Mutating an antibody Fv against cyanobacterial Hfq

The target is the RNA-binding protein Hfq from an unclassified cyanobacterium, and the binder is an antibody Fv. All structures and binding outcomes here come from prediction rather than measurement.

Target sequence: MELSPGIPSVRQLQAIIREQRLIELKLVVGEVLKGQLVWQDNLFLNLRSEGQSYMVSRLAIAYIQLL

Starting design: VH: EVQLVESGGGLVQPGGSLRLSCAASGFTLSDYYMHWVRQAPGKGLEWVAYIDSELDKKYYADSVKGRFTISADTSKNTAYLQMNSLRAEDTAVYYCAREAPNYYGPDVYFDYWGQGTLVTVSS VL: DIQMTQSPSSLSASVGDRVTITCRASQSINNYLAWYQQKPGKAPKLLIYSTSNLQSGVPSRFSGSRSGTDFTLTISSLQPEDFATYYCQQFGRPLTVTFGQGTKVEIK

Structure prediction before any mutation:
């Protein structure tokens, strides 16, 4: 599925990427990742955390907290 | 067909005010980041401001911060630039530009531009 | 802020020439650079985005590349309609857009 600028979550995530906001990702498996989003596509968010890069599946995310 | 049409330019004295309009057609303005970019006569391009009208977020170049206000009226599919306390160095053609939808990265580039409206600040 | 230094400021070339224009960023900007063409009295037109991606409808004689912080626009065989001013542009962090000063390509 191609990303659409009209989808509110896509728009909000793009603002987070653009502003280099610090966030926490709570994964459905319980793990928490803290960092900054670099890019997004229809399947993944790319998170930079403590100098490491993670491609996090959109389906693996329980919630996103803005810090 | 995507179109952007600027209006509201003209001659104004230093310290004066003008409001520019950017009427959009062929797309829903609130779905895109909208920018103003200006070009002084014989000079290069200078970014001025952008708005995310969905999230009501506004950003300005340092040279206009506190004097210019970007806004949008989504019911009219139109963006605006309110320019106050105008100075001679604000003399330029003002373009509105649509940011291309790029959700694969933080890259910002403009796929459509209006034809511009001239603002002349002169006593 | 990131400074974009564009060179040359102008050049003269003949139809059929290979033309290169360079933008240098004052620090790393990854691949976040676009190129625009502007003819007198007209708005800029997007040519290339994200360093090397050709915008729809732009002829294949235009190409873009990067070496470190140096970005290059190449016109492989200059055509009469290519005489214009060219600008590079990046999205600055945090939250600014910066253009190069422009390169005027003139007929020789």

Numbering is sequential along each chain, with no antibody scheme applied. Binder residues are marked heavy or light.

The starting design sits across a target helix. Heavy D52 forms a salt bridge with target R11, heavy E99 with R18, and heavy K57 with E19. Heavy Y33 and Y50 and light F91 and L95 gather around target R18. From CDR-H3, heavy Y103 lies against target L3, P5, V10, Q14 and Q40. Each step mutates the working design, the best so far, and is compared with it.

1. Problem: Suppose heavy Y59H and V108Y are present. Is the Fv predicted to become a poorer binder? Solution: No, about as good as before, so neither is kept. In CDR-H2, heavy Y59 hydrogen-bonds to target E19 and rests against it, while heavy V108 in CDR-H3 only grazes R18. The variant cannot be placed reliably, so its contacts offer no explanation.

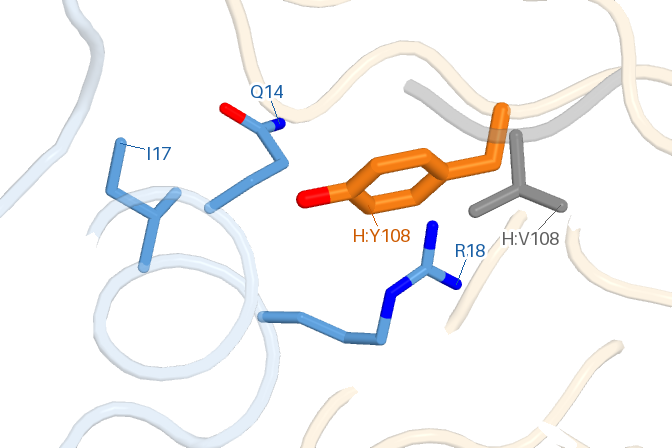
Heavy V108Y near target Q14, I17 and R18, with the old side chain gray, the new one orange and target residues blue. Throughout, dashed lines are the polar contacts of just the one model drawn; a bond that most other predictions lack is treated as absent in the text.

2. Problem: With heavy E99S, heavy G105F and light F91N, is predicted binding less or more avid? Solution: Less avid, and the variant is dropped. Beforehand, heavy E99 in CDR-H3 pairs with target R18, light F91 in CDR-L3 lies against it, and the heavy G105 backbone hydrogen-bonds to Q14. Stripping a countercharge and a ring from the arginine may be costly, but the new pose is uncertain and no mutation can be singled out.

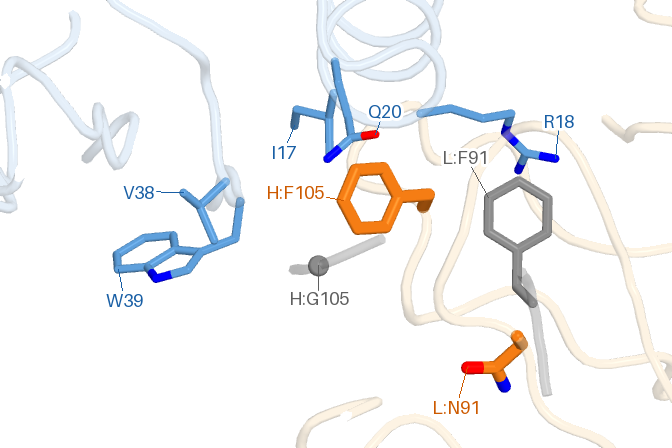
Heavy G105F and light F91N, laid onto the earlier design's pose, near target I17, R18, Q20, V38 and W39.

3. Problem: Up, down or flat: how do heavy Y59L, heavy Y103R and light F91W affect predicted binding? Solution: Flat, so the working design stays. Heavy L59 trades target E19 for R18, and light W91 has no stable partner. Heavy R103 leaves the largely nonpolar patch for a salt bridge with target E2. CDR-H3 loses hydrogen bonds to target Q14 and Q40 but gains contacts with L3 and W39, so gains and losses may cancel.

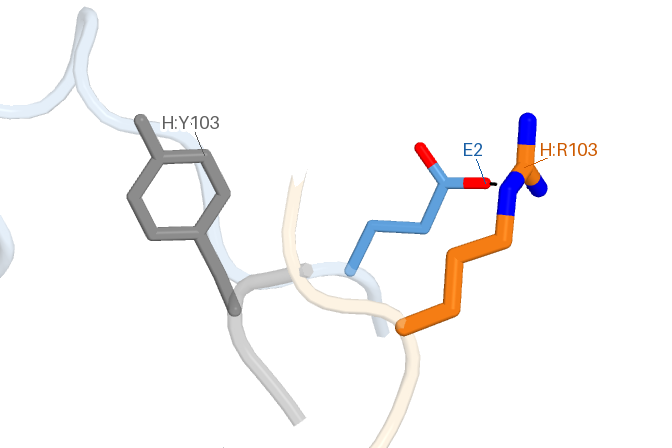
Heavy Y103R and target E2, with the old binder laid onto the new pose.

4. Problem: Before light F91L is ordered, is it expected to hurt binding? Solution: No, it is essentially neutral, and it is not kept. The leucine gives up the ring's contact with target R18, and light R93 slips off Q20. Neither contact seems to contribute much here.

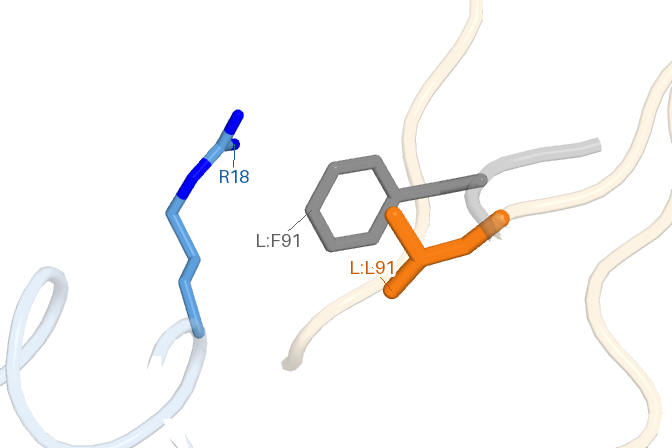
Light F91L beside target R18.

5. Problem: After heavy P101L and Y103Q, does the modelled Fv attach better? Solution: No, about as before, and both are set aside. Heavy L101 in CDR-H3 brushes target P5, where proline had no regular contact. Heavy Q103 abandons the tyrosine's broad patch and only skims target W39 and Q40, while heavy Y104 loses its backbone bond to Q40. The contacts do not explain why this costs so little.

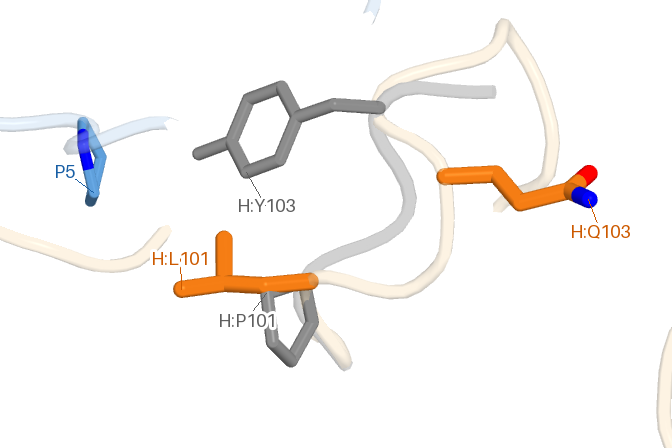
Heavy Y103Q and P101L near target P5, with the old binder laid onto the new pose.

6. Problem: Suppose heavy D31T is present. Does predicted binding become poorer? Solution: No, it is about as good, and aspartate stays. In CDR-H1, threonine keeps the contact with target P5 and the backbone hydrogen bond to R11, and also touches G6. A backbone bond needs no particular side chain, which may explain the tolerance.

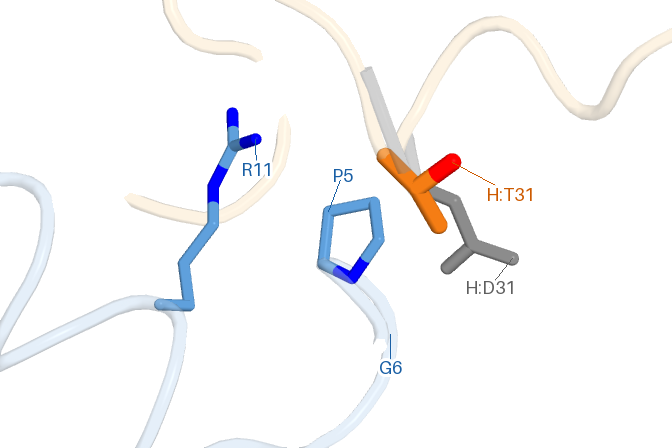
Heavy D31T with target P5, G6 and R11.

7. Problem: Is the variant with heavy Y103M and light R93P predicted to bind less or more avidly? Solution: More avidly, and it becomes the working design. Heavy M103 still covers target L3, P5, V10 and Q14, and now makes a backbone hydrogen bond to Q40. Light P93 in CDR-L3 keeps the contact with Q20. Heavy Y50 and Y104 gain hydrogen bonds to target R18 and L3 respectively, while light F91 leaves R18. Flexible methionine may suit the nonpolar patch, and proline removes a positive charge near an arginine-rich face, but their effects cannot be separated.

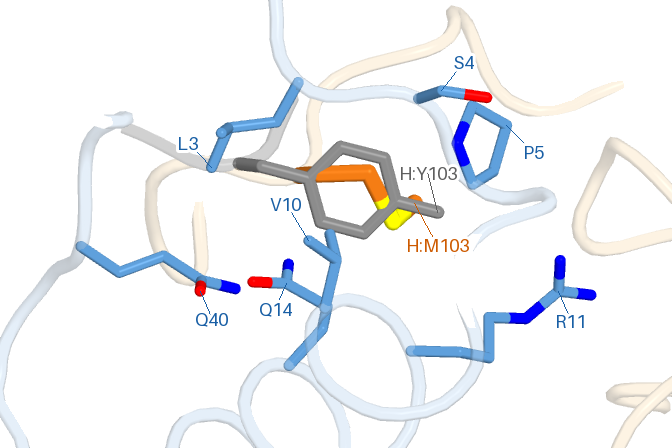
Heavy Y103M among target L3, P5, V10, Q14 and Q40.

8. Problem: Up, down or flat: what does heavy G105F do to predicted binding? Solution: Up, by a large margin, and it is carried forward. The backbone hydrogen bond to target Q14 survives, and the new ring settles against W39 on a target strand, although heavy Y33 loses touch with Q14. The likely reason is that phenylalanine buries aromatic surface that glycine cannot reach. The same mutation appears in step 2, where its companions or the different background may mask its value.

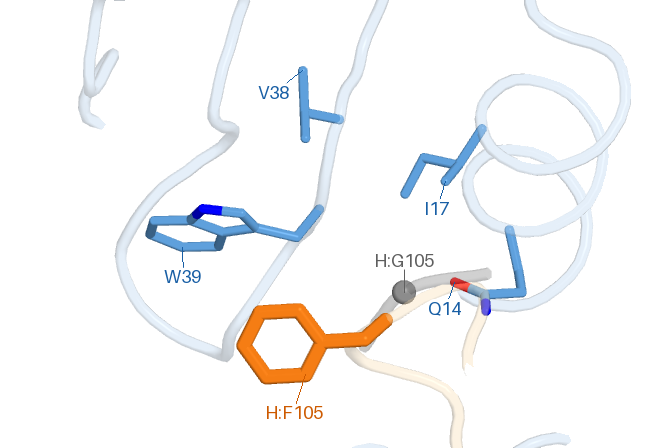
Heavy G105F with target Q14, I17, V38 and W39.

9. Problem: Before heavy M103Y and light L95P are ordered, are they expected to hurt binding? Solution: Yes, binding suffers, so both are discarded. Heavy Y103 reaches the same target residues as methionine, but heavy F105 loses its hydrogen bond to Q14. In CDR-L3, light P95 only grazes target R18 and E19, which leucine covers. A disturbed CDR-H3, thinner light-chain packing or both could be responsible.

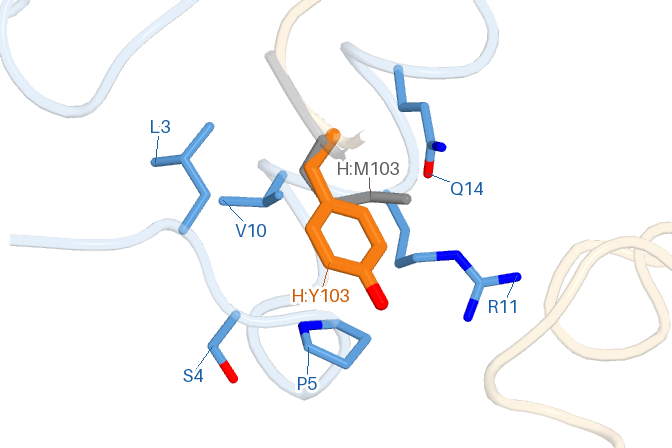
Heavy M103Y among target L3, P5, V10, R11 and Q14.

10. Problem: After heavy Y33F, D52E and Y59F, is the Fv predicted to attach better? Solution: No, far less well, and none is kept. Heavy F33 in CDR-H1 spreads from target R18 onto R11 and A15, and heavy E52 in CDR-H2 retains the R11 salt bridge. Heavy F59, lacking a hydroxyl, loses E19. Yet steps 1 and 3 replace that tyrosine without a net penalty, so the missing hydroxyl at heavy 33 or the longer acid at heavy 52 may also matter.

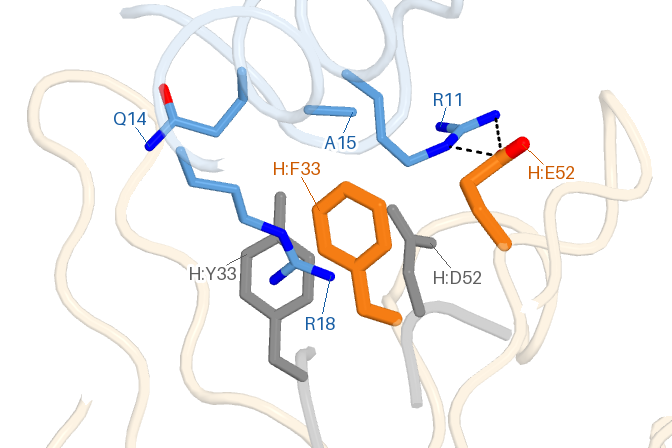
Heavy Y33F and D52E with target R11, Q14, A15 and R18.

11. Problem: Suppose heavy Y33E, heavy F105L and light P93A are present. Is the Fv a poorer binder in the prediction? Solution: Yes, a far poorer one, and the working design stands. The original residues lie against target R18, W39 and Q20, respectively. Removing two aromatic rings plausibly hurts, even with a new acid near the arginines, but no dependable pose emerges to support this.

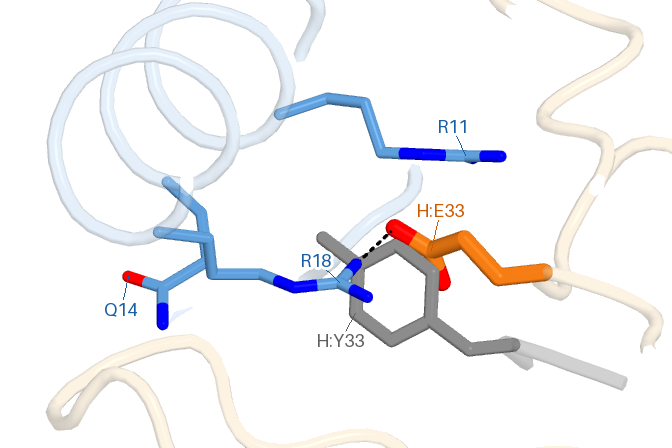
Heavy Y33E near target R11, Q14 and R18.

12. Problem: With heavy P101A, heavy Y104S and light L95N, is modelled binding less or more avid? Solution: More avid, and all three join the working design. Heavy A101, like the proline, has no lasting target contact. Heavy S104 gives up target L3 and D41, but keeps the backbone pairing with Q40 and adds a side-chain hydrogen bond to that backbone. Light N95 keeps target R18 and releases E19. Serine may secure the strand contact, or alanine may relax the loop; neither is tested alone.

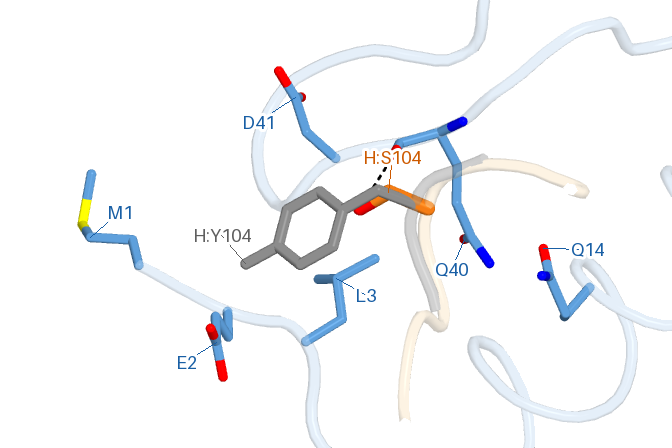
Heavy Y104S near target L3, Q14, Q40 and D41.

13. Problem: Up, down or flat: how does predicted binding respond to heavy L55T, heavy P106D and light N95W? Solution: Sharply down, so none is retained. Heavy T55 in CDR-H2 loses leucine's contacts with target R11 and Q12. Heavy D106 in CDR-H3 exchanges packing against I17 for a salt bridge with R18. Light W95 hardly reaches R18, and heavy Y50 loses it entirely. The new charge pair apparently cannot repay the lost packing.

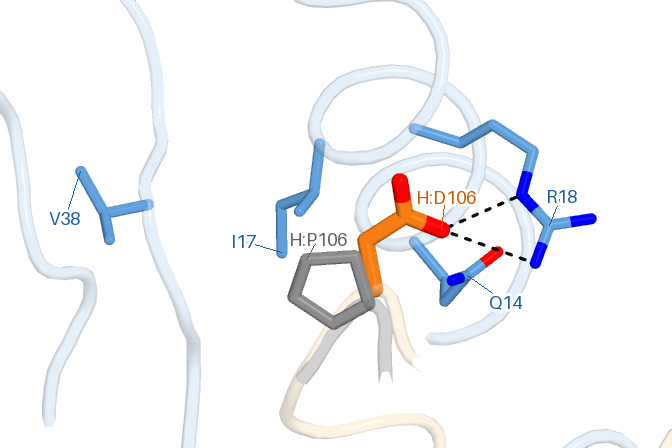
Heavy P106D with target Q14, I17, R18 and V38.

14. Problem: Before heavy Y33R and light N95R are ordered, are they predicted to hurt binding? Solution: Yes, severely, and both are dropped. Heavy R33 still touches target R18 and hydrogen-bonds to Q14, but brings positive charge close to both R11 and R18. Light R95 loses R18, and heavy F105 loses its bond to Q14. Repulsion is a likely contributor, though the mutations are not separated.

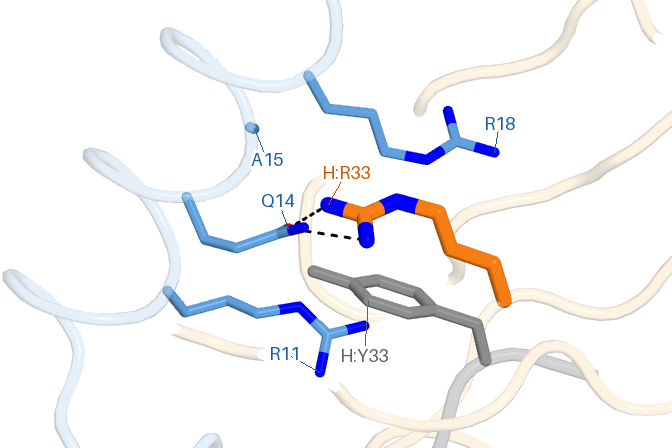
Heavy Y33R among target R11, Q14, A15 and R18.

15. Problem: After heavy S104Y and light N95P, is the Fv expected to attach better? Solution: No, about as before, so the working design is unchanged. Heavy Y104 keeps the backbone pairing with target Q40 and reaches E2, L3 and D41, while light P95 shifts from R18 to E19. Both positions seem tolerant, which cautions against crediting serine alone in step 12 or blaming proline alone in step 9.

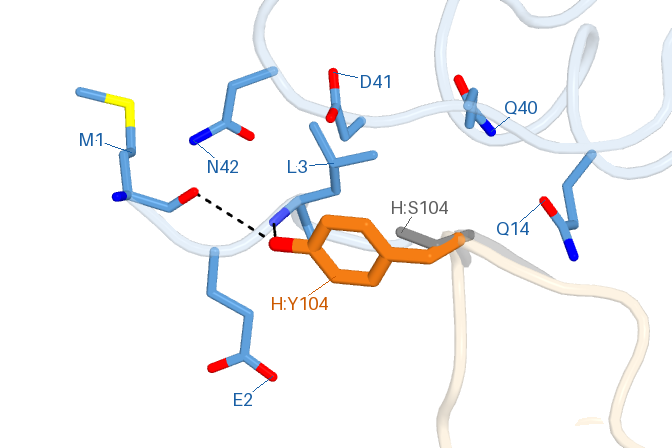
Heavy S104Y near target E2, L3, Q40 and D41.

16. Problem: Suppose heavy Y50Q is present. Does the predicted binding become poorer? Solution: Yes, far poorer, and tyrosine stays. In CDR-H2, glutamine still hydrogen-bonds to target R18 but no longer packs against it. Light N95 also loses R18, and heavy N102 and F105 lose their backbone bonds to Q14. This lone mutation suggests that the ring supports the arginine and helps hold the surrounding interface in place.

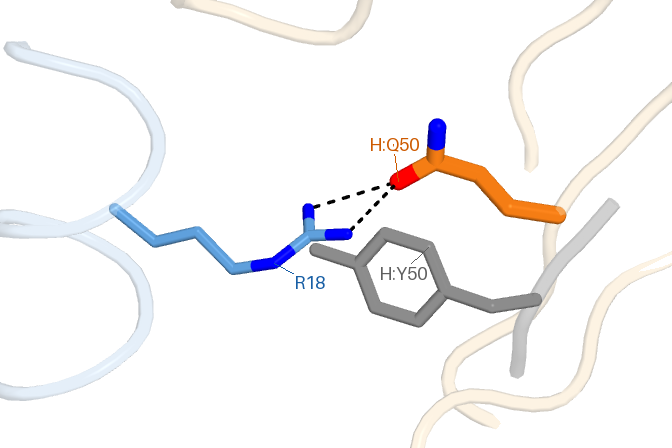
Heavy Y50Q beside target R18.

17. Problem: With heavy E54V, K57R and M103Y, is the Fv predicted to bind less or more avidly? Solution: Far less avidly, and the variant is discarded. In CDR-H2, heavy V54 still touches target R11 but removes a nearby negative charge. Heavy R57 keeps the E19 salt bridge, loses A15 and lies close to positively charged R21. Heavy Y103 matches methionine's contacts, yet heavy F105 loses its bond to Q14, as in step 9. Less favorable charges and a disturbed loop may both contribute.

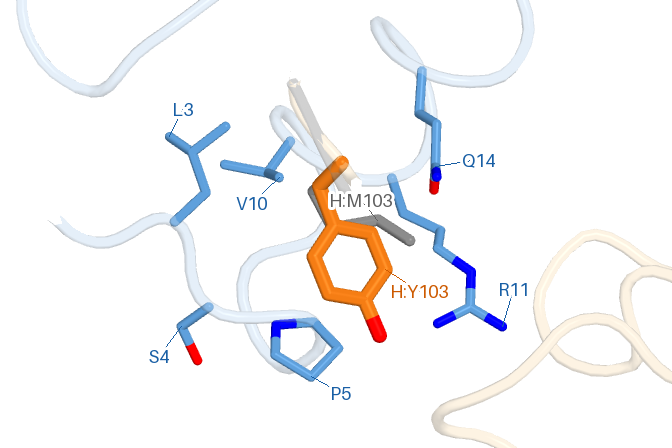
Heavy M103Y with target L3, P5, V10, R11 and Q14.

The best design overall comes from step 12 and carries heavy P101A, Y103M, Y104S and G105F with light R93P and L95N. It is predicted to bind far better than the start, and its interface is modelled with confidence.

Final design: VH: EVQLVESGGGLVQPGGSLRLSCAASGFTLSDYYMHWVRQAPGKGLEWVAYIDSELDKKYYADSVKGRFTISADTSKNTAYLQMNSLRAEDTAVYYCAREAANMSFPDVYFDYWGQGTLVTVSS VL: DIQMTQSPSSLSASVGDRVTITCRASQSINNYLAWYQQKPGKAPKLLIYSTSNLQSGVPSRFSGSRSGTDFTLTISSLQPEDFATYYCQQFGPPNTVTFGQGTKVEIK

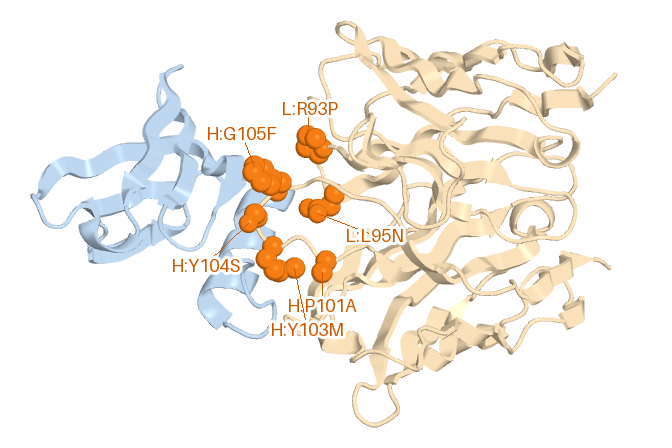
The whole final complex, with the target pale blue, the binder pale orange and side chains that differ from the start as orange spheres.

The predictions most clearly favor two aromatic residues, each tested alone: phenylalanine at heavy 105 against target W39, and tyrosine at heavy 50 against R18. Evidence from combined mutations supports tyrosine at heavy 33, methionine at heavy 103 over target L3, P5 and V10, and nonpolar packing from heavy L55 and P106. The favored design also keeps acids at heavy 52 and 99 for target R11 and R18, lysine at heavy 57 for E19, and CDR-H3 backbone bonds to Q14 and Q40. Heavy 31 and 104 and light 91 appear more forgiving.

The predictions argue against placing positive charge between target R11 and R18, and against giving up packing for a polar contact at heavy 50 or, less certainly, heavy 106.